Biochemist: Our target is a DUF4373 domain-containing protein from Parabacteroides, possibly just one domain of it.

Its sequence: MNREQRNYAQVATLLGKAFIRLPRKILNKLTCPIKKERDLAKMYVTLIIRAFYVDGTVILGKYRHICRRGEYMGTYHELSELTCISIGSVGYYLKLLAIDHLIVINAVTGGTRIGICGYDYFSGYELETDTQQRESEPSCTLADIERKMGGRSMQDAGNRQERSDV

The starting minibinder, 89 residues long: NLMDLKEVYIILFPVLNDDGYKYAIKFVRNPNNPEPPIRKSEDGLSVYVYELKDDDTAVKLDSFDEIPEGDRDVIEILIDIGLKKLKRR

The predicted pose of the binder on its target:
């Protein structure tokens, strides 16, 4: 059909070599009615999207750092600007993500290095590796990520906390 | 440098209740002979949104009206995050 006629592409060709995939349960939190949950999800998604897909260099102030695949390097001020979360709350949300083992935070000269746990899942890398994830294999399946983000504070239906069966 | 002026960044948006993906959001800087984008930024980024089909094909969506209302807000947020990531200095 036409007008109707649409461009069809094979998904594999469309994806190319560099893409990020995001689970729906995390994305649903971006619009949930609870501000804390929206902000937490927005911080997490922002970090995933801005993490380096391949190793590179980051300049923080005057200091040059190697930023590895799956890492974000920057400042709390930058994260505040990117997420529109107040600068005073950035550390709080990062700590929440780190407590749940979704990220690893390390101070560096001039800023912060943040590693994304399970980055190969988000970046599609494991689609090619006929083997398991490396040493970090213990925690970062899609189910684990969705459980930690969704089960801890899943309220996309809004005002219900816990419901008995209906 | 044959594609150095292009950045391709795809965000997959899976359907609820399965591992399938429903959307891809693609950011392309200065595309050659471009299909019409769903959004174009002032610094030359073109944004495309595709609906991913069960037969392993993708269909380009021409307007936000083609996106169900329940997905539209999330896609807008992801587009804004991607535009901020790719904003040129």
């Amino acid at each position: 059909m036409n007008r109707e006629q649409r461009n069809y592409a094979q998904v594999a060709t469309l994806l190319g070599k560099a893409f990020i995939r995001l689970p729906r349960k995390i994305l649903n939190k971006l619009t949930c009615p609870i501000k804390k949950e929206r902000d937490l999800a927005k911080m997490y998604v922002t970090l995933i999207i801005r993490a380096f897909y391949v190793d590179g260099t980051v300049i923080l102030g005057k200091y040059r750092h190697i930023c590895r695949r799956g890492e974000y390097m920057g400042t709390y001020h930058e994260l505040s600007e990117l997420t529109c979360i107040s600068i005073g709350s950035v550390g709080y949300y990062l700590k929440l993500l780190a407590i749940d083992h979704l990220i690893v935070i390390n101070a560096v000269t001039g800023g912060t290095r943040i590693g994304i746990c399970g980055y190969d899942y988000f970046s599609g890398y494991e689609l090619e590796t006929d083997t398991q994830q490396r040493e970090s294999e213990p925690s970062c399946t899609l189910a684990d990520i969705e459980r930690k983000m969704g089960g801890r504070s899943m309220q996309d239906a809004g005002n219900r906390q816990e419901r008995s069966d209906v | 440098n044959l594609m150095d002026l292009k950045e391709v960044y795809i965000i997959l948006f899976p359907v609820l209740n399965d591992d399938g993906y429903k959307y891809a959001i693609k950011f392309v800087r200065n595309p050659n002979n471009p299909e019409p984008p769903i959004r174009k930024s002032e610094d030359g980024l073109s944004v495309y949104v595709y609906e991913l089909k069960d037969d392993d094909t993708a269909v380009k969506l021409d307007s936000f009206d083609e996106i169900p209302e329940g997905d539209r807000d999330v896609i807008e947020i992801l587009i804004d995050i991607g535009l901020k990531k790719l904003k040129r200095r």

What does the site look like?

Structural biologist: It combines an exposed strand with helices bearing hydrophobic side chains and several arginines. Every structure and binding effect here is computed, not measured. We compare each mutant with the reference, the best design so far.

Biochemist: If the binder's I11F mutant were built, would it beat the starting design?

Structural biologist: Probably not; it is predicted to fall short. I11, on the binder's first strand, rests against target L22. Phenylalanine meets target I49 instead and the binder shifts, suggesting the ring doesn't fit the original space.

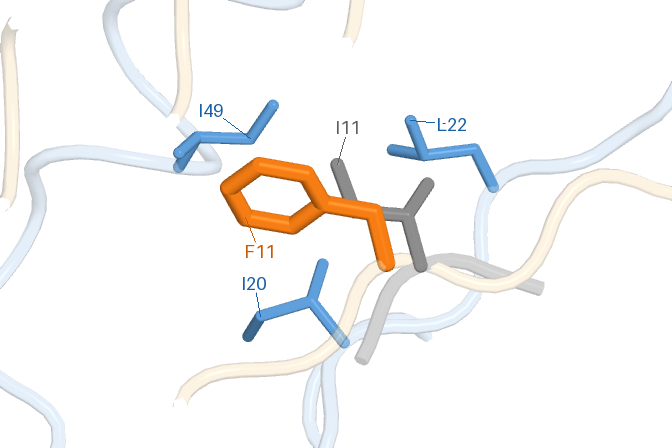
I11F near target I20, L22 and I49, with the old side chain gray, the new one orange and target residues blue. These views use one predicted model apiece and draw its polar contacts as dashes; the text follows the consensus of the predictions, so the two can differ.

Biochemist: In which direction do L16R and L78F push binding?

Structural biologist: Sharply downward, in the prediction. Binder loop residue L16 only grazes target R24, while L78, on the binder's helix, lies against target L27. The mutant has no reliable placement, and neither mutation can be blamed alone.

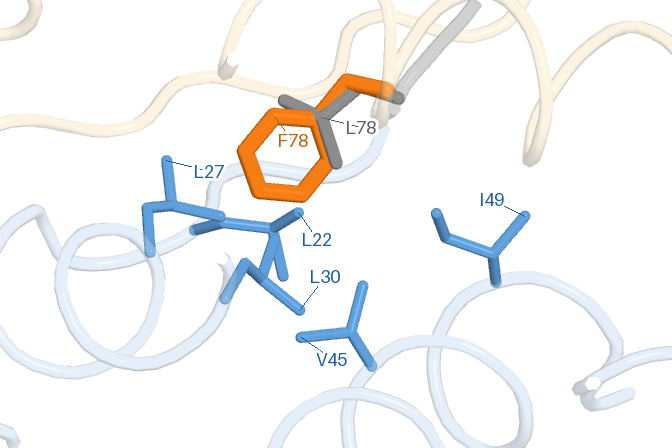
L78F overlaid on the reference pose, with target L22, L27, L30, V45 and I49.

Biochemist: How would I10V change engagement with the target?

Structural biologist: Predicted engagement stays about the same, so we keep isoleucine. It contacts target L15 and F19 and pairs its backbone with I20, whereas valine just brushes I20 and I49. The contacts don't explain why that costs so little.

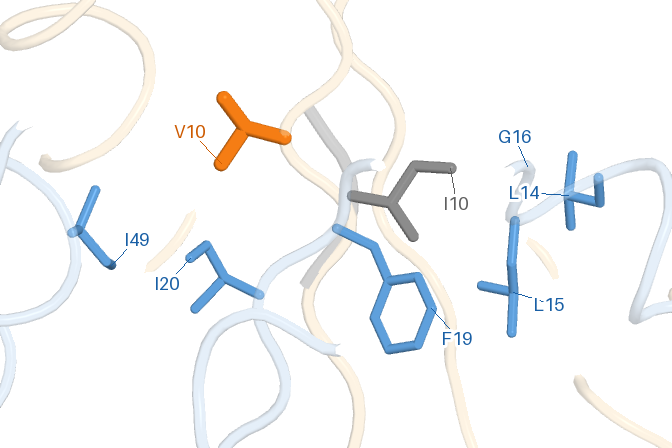
I10V beside target L15, F19, I20 and I49.

Biochemist: Is I81F likely to reinforce the interaction?

Structural biologist: No, it is expected to undermine it badly. On the binder's helix, I81 sits against target T46 and I49. Phenylalanine keeps I49 but trades T46 for K42 and V45, and may be too bulky there.

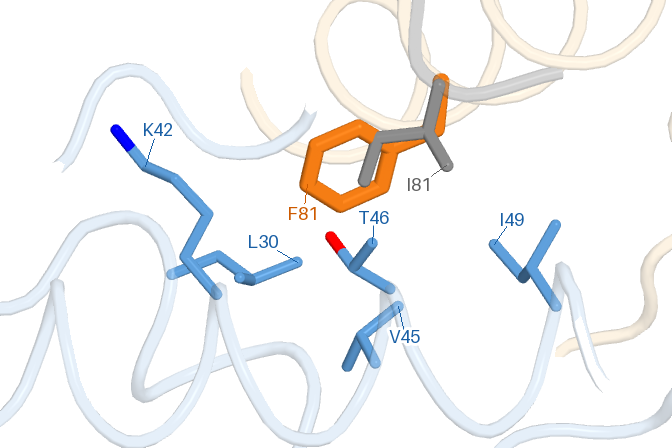
I81F among target K42, V45, T46 and I49.

Biochemist: Suppose F13K and K85Y were introduced. What would happen?

Structural biologist: Modelled binding weakens greatly, with no dependable pose. Binder F13 lies against target R24 and L27, and binder K85 contacts target I49 and R50, hydrogen-bonding to the I49 backbone. Lysine beside an arginine may be unfavorable, but tyrosine could also contribute.

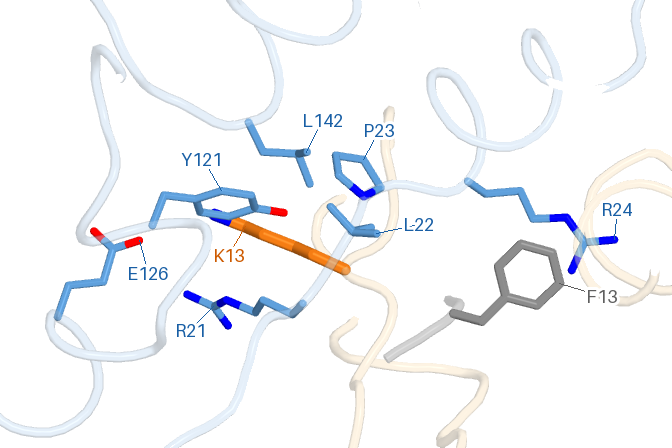
F13K overlaid on the reference pose, near target R21, L22, P23 and R24.

Biochemist: Would a mutant with F13P, D56G and D73K outdo the reference?

Structural biologist: Most likely, yes; it is predicted to bind better, and all three carry forward. In a shifted pose, the loop proline contacts target P23 and R24, while binder L12 takes up target L27. Binder position 56 swaps backbone pairing with target V11 for a hydrogen bond to Q10, and position 73 still skims target T31. No single mutation can take the credit.

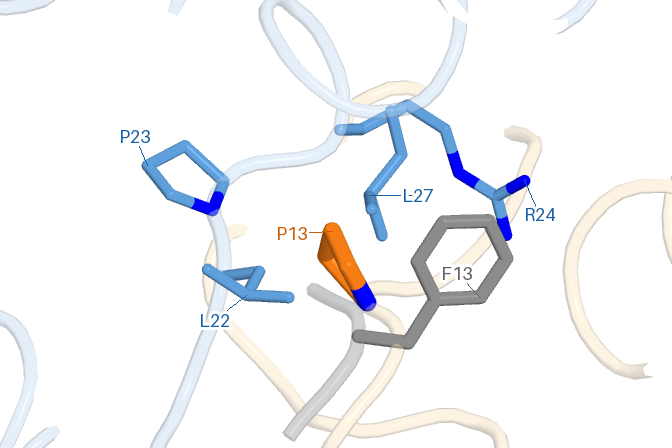
F13P with target L22, P23, R24 and L27.

Biochemist: Which way do Y9F, Y21L and I77Y move binding?

Structural biologist: Far downward, by prediction, leaving no convincing complex. In the reference, binder Y9 lies along target F19 and I20, binder Y21 hydrogen-bonds to target R21, and binder I77 meets target L30. Lost hydroxyls or a crowded helix could be responsible.

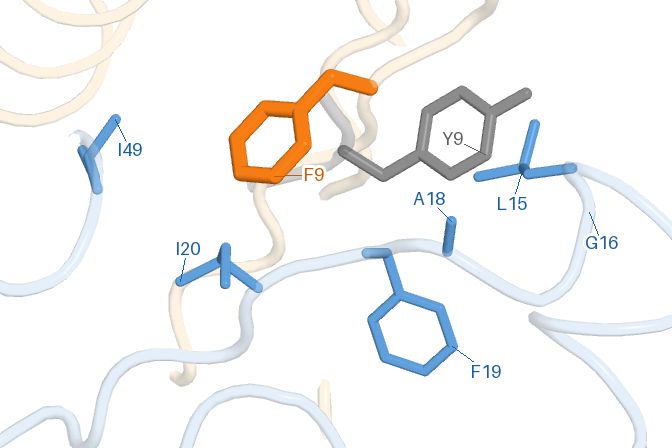
Y9F overlaid on the reference pose, near target A18, F19 and I20.

Biochemist: What would I81N do to engagement?

Structural biologist: It is predicted to weaken it severely, with no trustworthy pose. Polar asparagine replaces a hydrophobic contact with target I49. Taken with I81F, this suggests the position needs both hydrophobicity and moderate size.

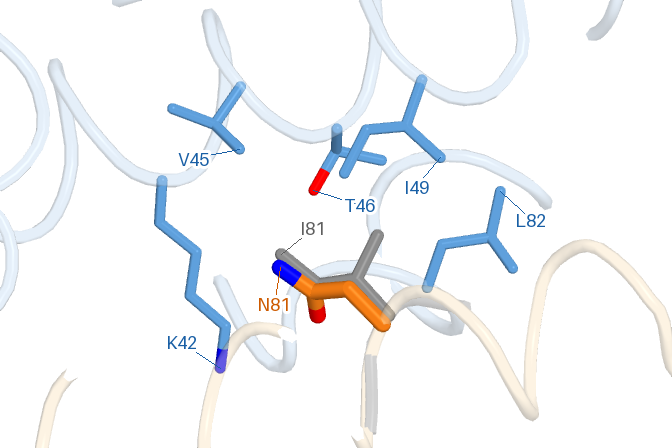
I81N overlaid on the reference pose, near target V45, T46 and I49.

Biochemist: Are L2F, L78F and K85E likely to strengthen the interaction?

Structural biologist: No, the computed interaction is much weaker. Binder position 2 keeps target Y53 and adds A18 and I20; position 78 keeps L22 and L27 and adds L30, V45 and I49; position 85 trades its hydrogen bond for a salt bridge with R50. Those gains don't explain the result, though binder I77 loses target L30, possibly through crowding.

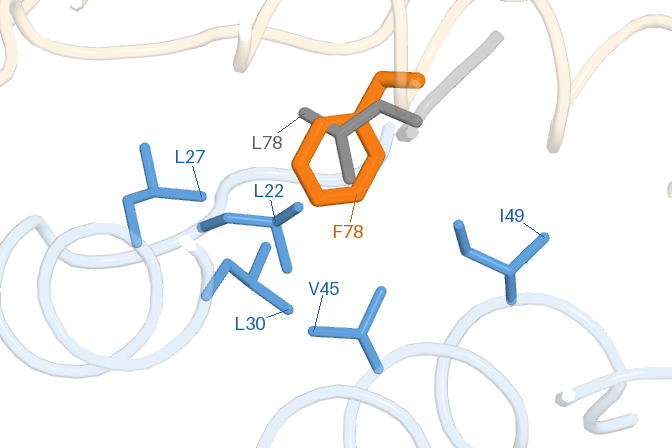
L78F among target L22, L27, L30, V45 and I49.

Biochemist: Suppose we introduce K26R and L78F. What becomes of binding?

Structural biologist: It is expected to drop steeply, and no clear pose emerges. Binder K26 hardly reaches target L15, whereas L78 nestles against target L22 and L27. Suspicion falls on the recurring L78F, although it is never isolated.

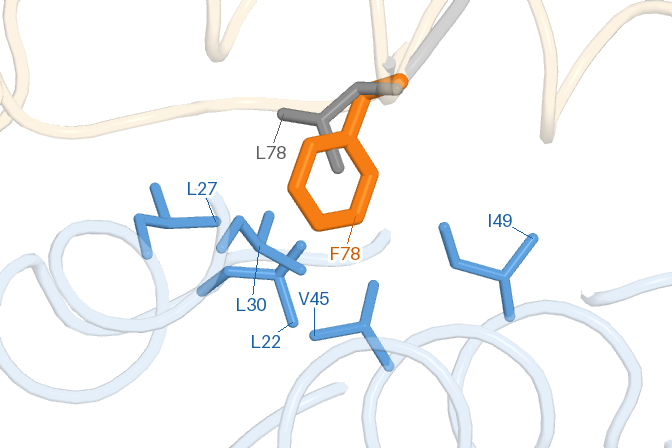
L78F overlaid on the reference pose, beside target L22, L27 and L30.

Biochemist: Would L12P, S41T and K85A together beat the reference?

Structural biologist: Probably not; predicted binding is weaker and the pose moves. Binder position 12 loses target L27, position 41 has no stable contact either way, and alanine 85 still meets target I49 and R50. Proline lacks a backbone NH and may distort the first strand.

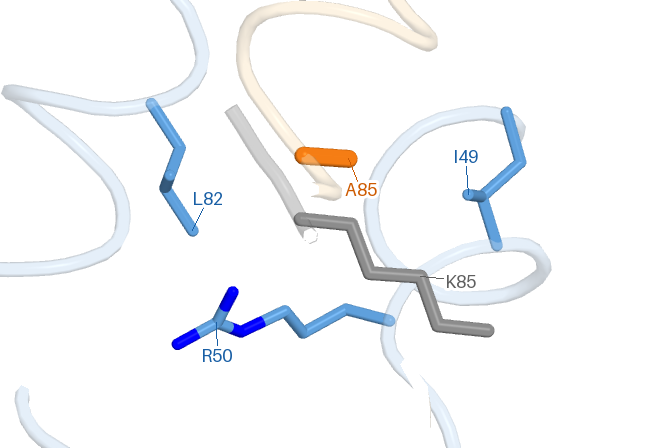
K85A with target I49, R50 and L82.

Biochemist: In which direction does P14S push binding?

Structural biologist: Upward, in the model, so it joins the reference. The loop proline only grazes target R24, while serine makes a backbone hydrogen bond to it. Binder V15 also gains target L27 and N28, perhaps because the freer loop settles closer.

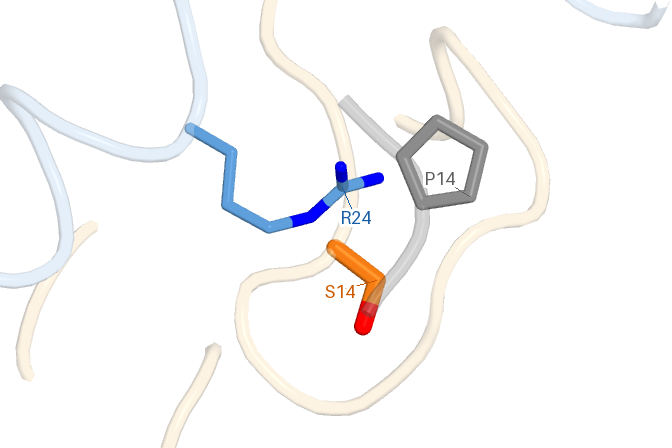
P14S beside target R24.

Biochemist: How would V8D, L12F and D18K alter engagement?

Structural biologist: They greatly weaken predicted engagement, and the binder shifts. Its position 8 loses a faint contact with target A18, position 12 loosens from L27, and position 18 gives up a salt bridge with R24 for a backbone hydrogen bond to R3. Reversing charge near arginines plausibly contributes.

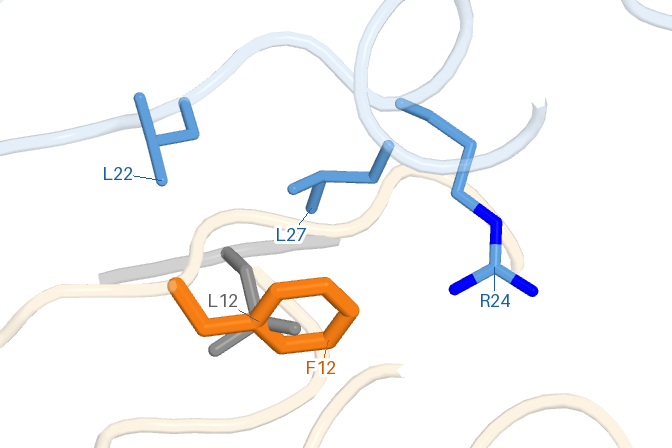
L12F with target L22, R24 and L27.

Biochemist: Should we expect Y9E, Y21G and K53L to reinforce the interaction?

Structural biologist: No, it is predicted to suffer heavily. In an altered pose, binder position 9 keeps backbone pairing with target I20 but loses it with A18. Glycine 21 abandons target N7 and R21, while position 53 moves from skimming Q10 to contacting Y8. Losing both aromatic rings may be the cost.

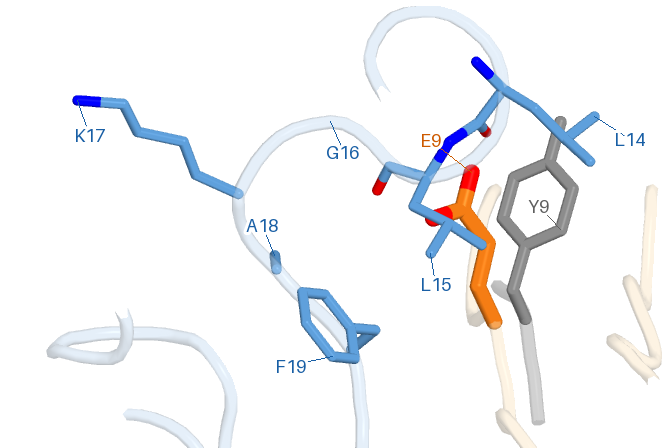
Y9E near target L14, L15, K17, A18 and F19.

Biochemist: Suppose V74I went in. What then?

Structural biologist: Probably little change in modelled binding, so valine stays. This helix position contacts target L27, and isoleucine adds L30 and T31 without apparent benefit.

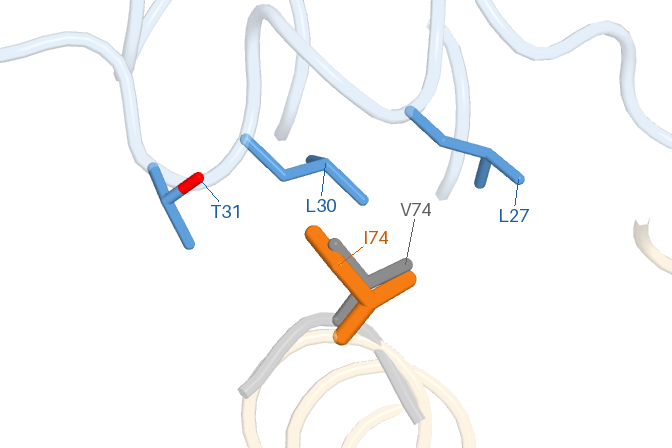
V74I with target L27, L30 and T31.

Biochemist: If built, would a mutant with V8A and K85A surpass the reference?

Structural biologist: Most likely, yes; the prediction improves and both are kept. Binder position 8 still just brushes target A18. K85 has no stable contact in this reference, whereas alanine meets target T46 and I49 and makes a backbone hydrogen bond to R50. A small side chain may let the helix approach, but V8A could contribute, and K85A also appears in the weaker L12P mutant.

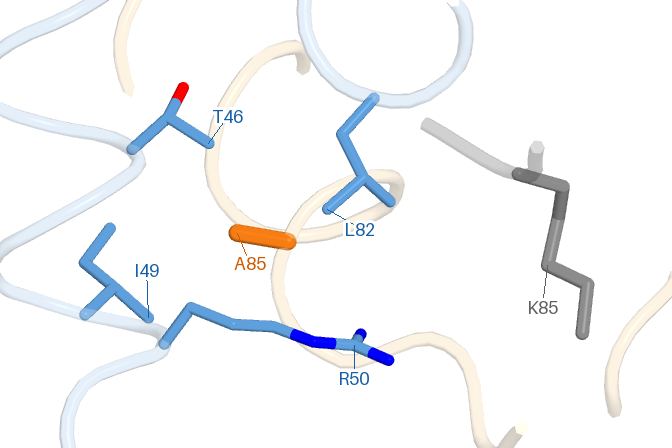
K85A with the old binder overlaid on the new pose, near target T46, I49, R50 and L82.

Biochemist: Where do M3D, D18K and V74I push binding?

Structural biologist: Downward, by prediction, so none is kept. Binder position 3 loses target R50, and position 18 exchanges salt bridges with target R3 and R24 for a backbone hydrogen bond to R24. Isoleucine 74 adds target T31, apparently too little to compensate.

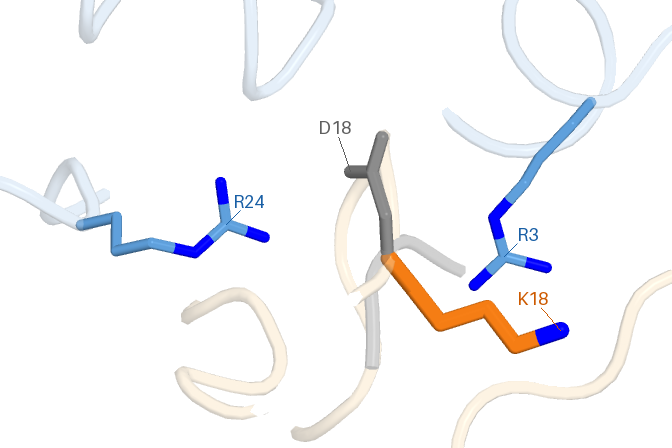
D18K with target R3 and R24.

Biochemist: Which design is best overall?

Structural biologist: The one carrying V8A, F13P, P14S, D56G, D73K and K85A. It is predicted to bind far better than the start, with a confidently modelled interface.

Its sequence: NLMDLKEAYIILPSVLNDDGYKYAIKFVRNPNNPEPPIRKSEDGLSVYVYELKDDGTAVKLDSFDEIPEGDRKVIEILIDIGLKALKRR

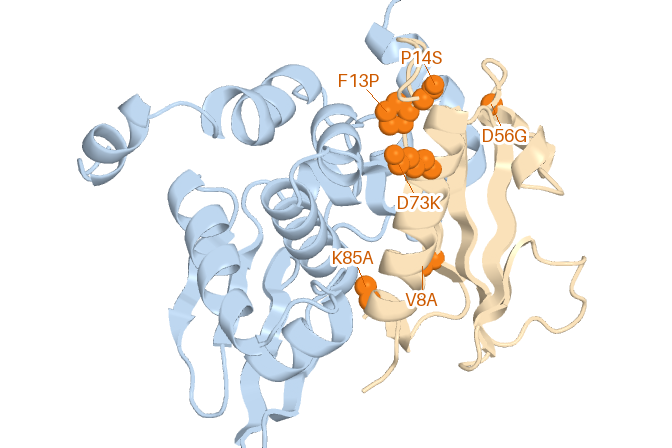
The final complex, with the target pale blue, the binder pale orange and side chains differing from the start as orange spheres.

Biochemist: So what does this target want from a binder?

Structural biologist: The predictions favor a strand with aromatic Y9 and aliphatic residues at 10 to 12, pairing with the target backbone at A18, I20 and L22. In the following binder loop, they favor P13 and S14 near target R24, acidic D18 facing target R3 and R24, and Y21 against target R21.

On the binder's helix, they favor medium aliphatic side chains at 74, 77, 78 and 81, covering target L22, L27 and L30, with a small alanine at 85 against target T46 and I49. They disfavor phenylalanine at binder 11 or 81 and asparagine at 81. On the less certain evidence of combined mutations, they also argue against L78F, proline at 12, lysine at 18 and replacing the tyrosines at 9 and 21.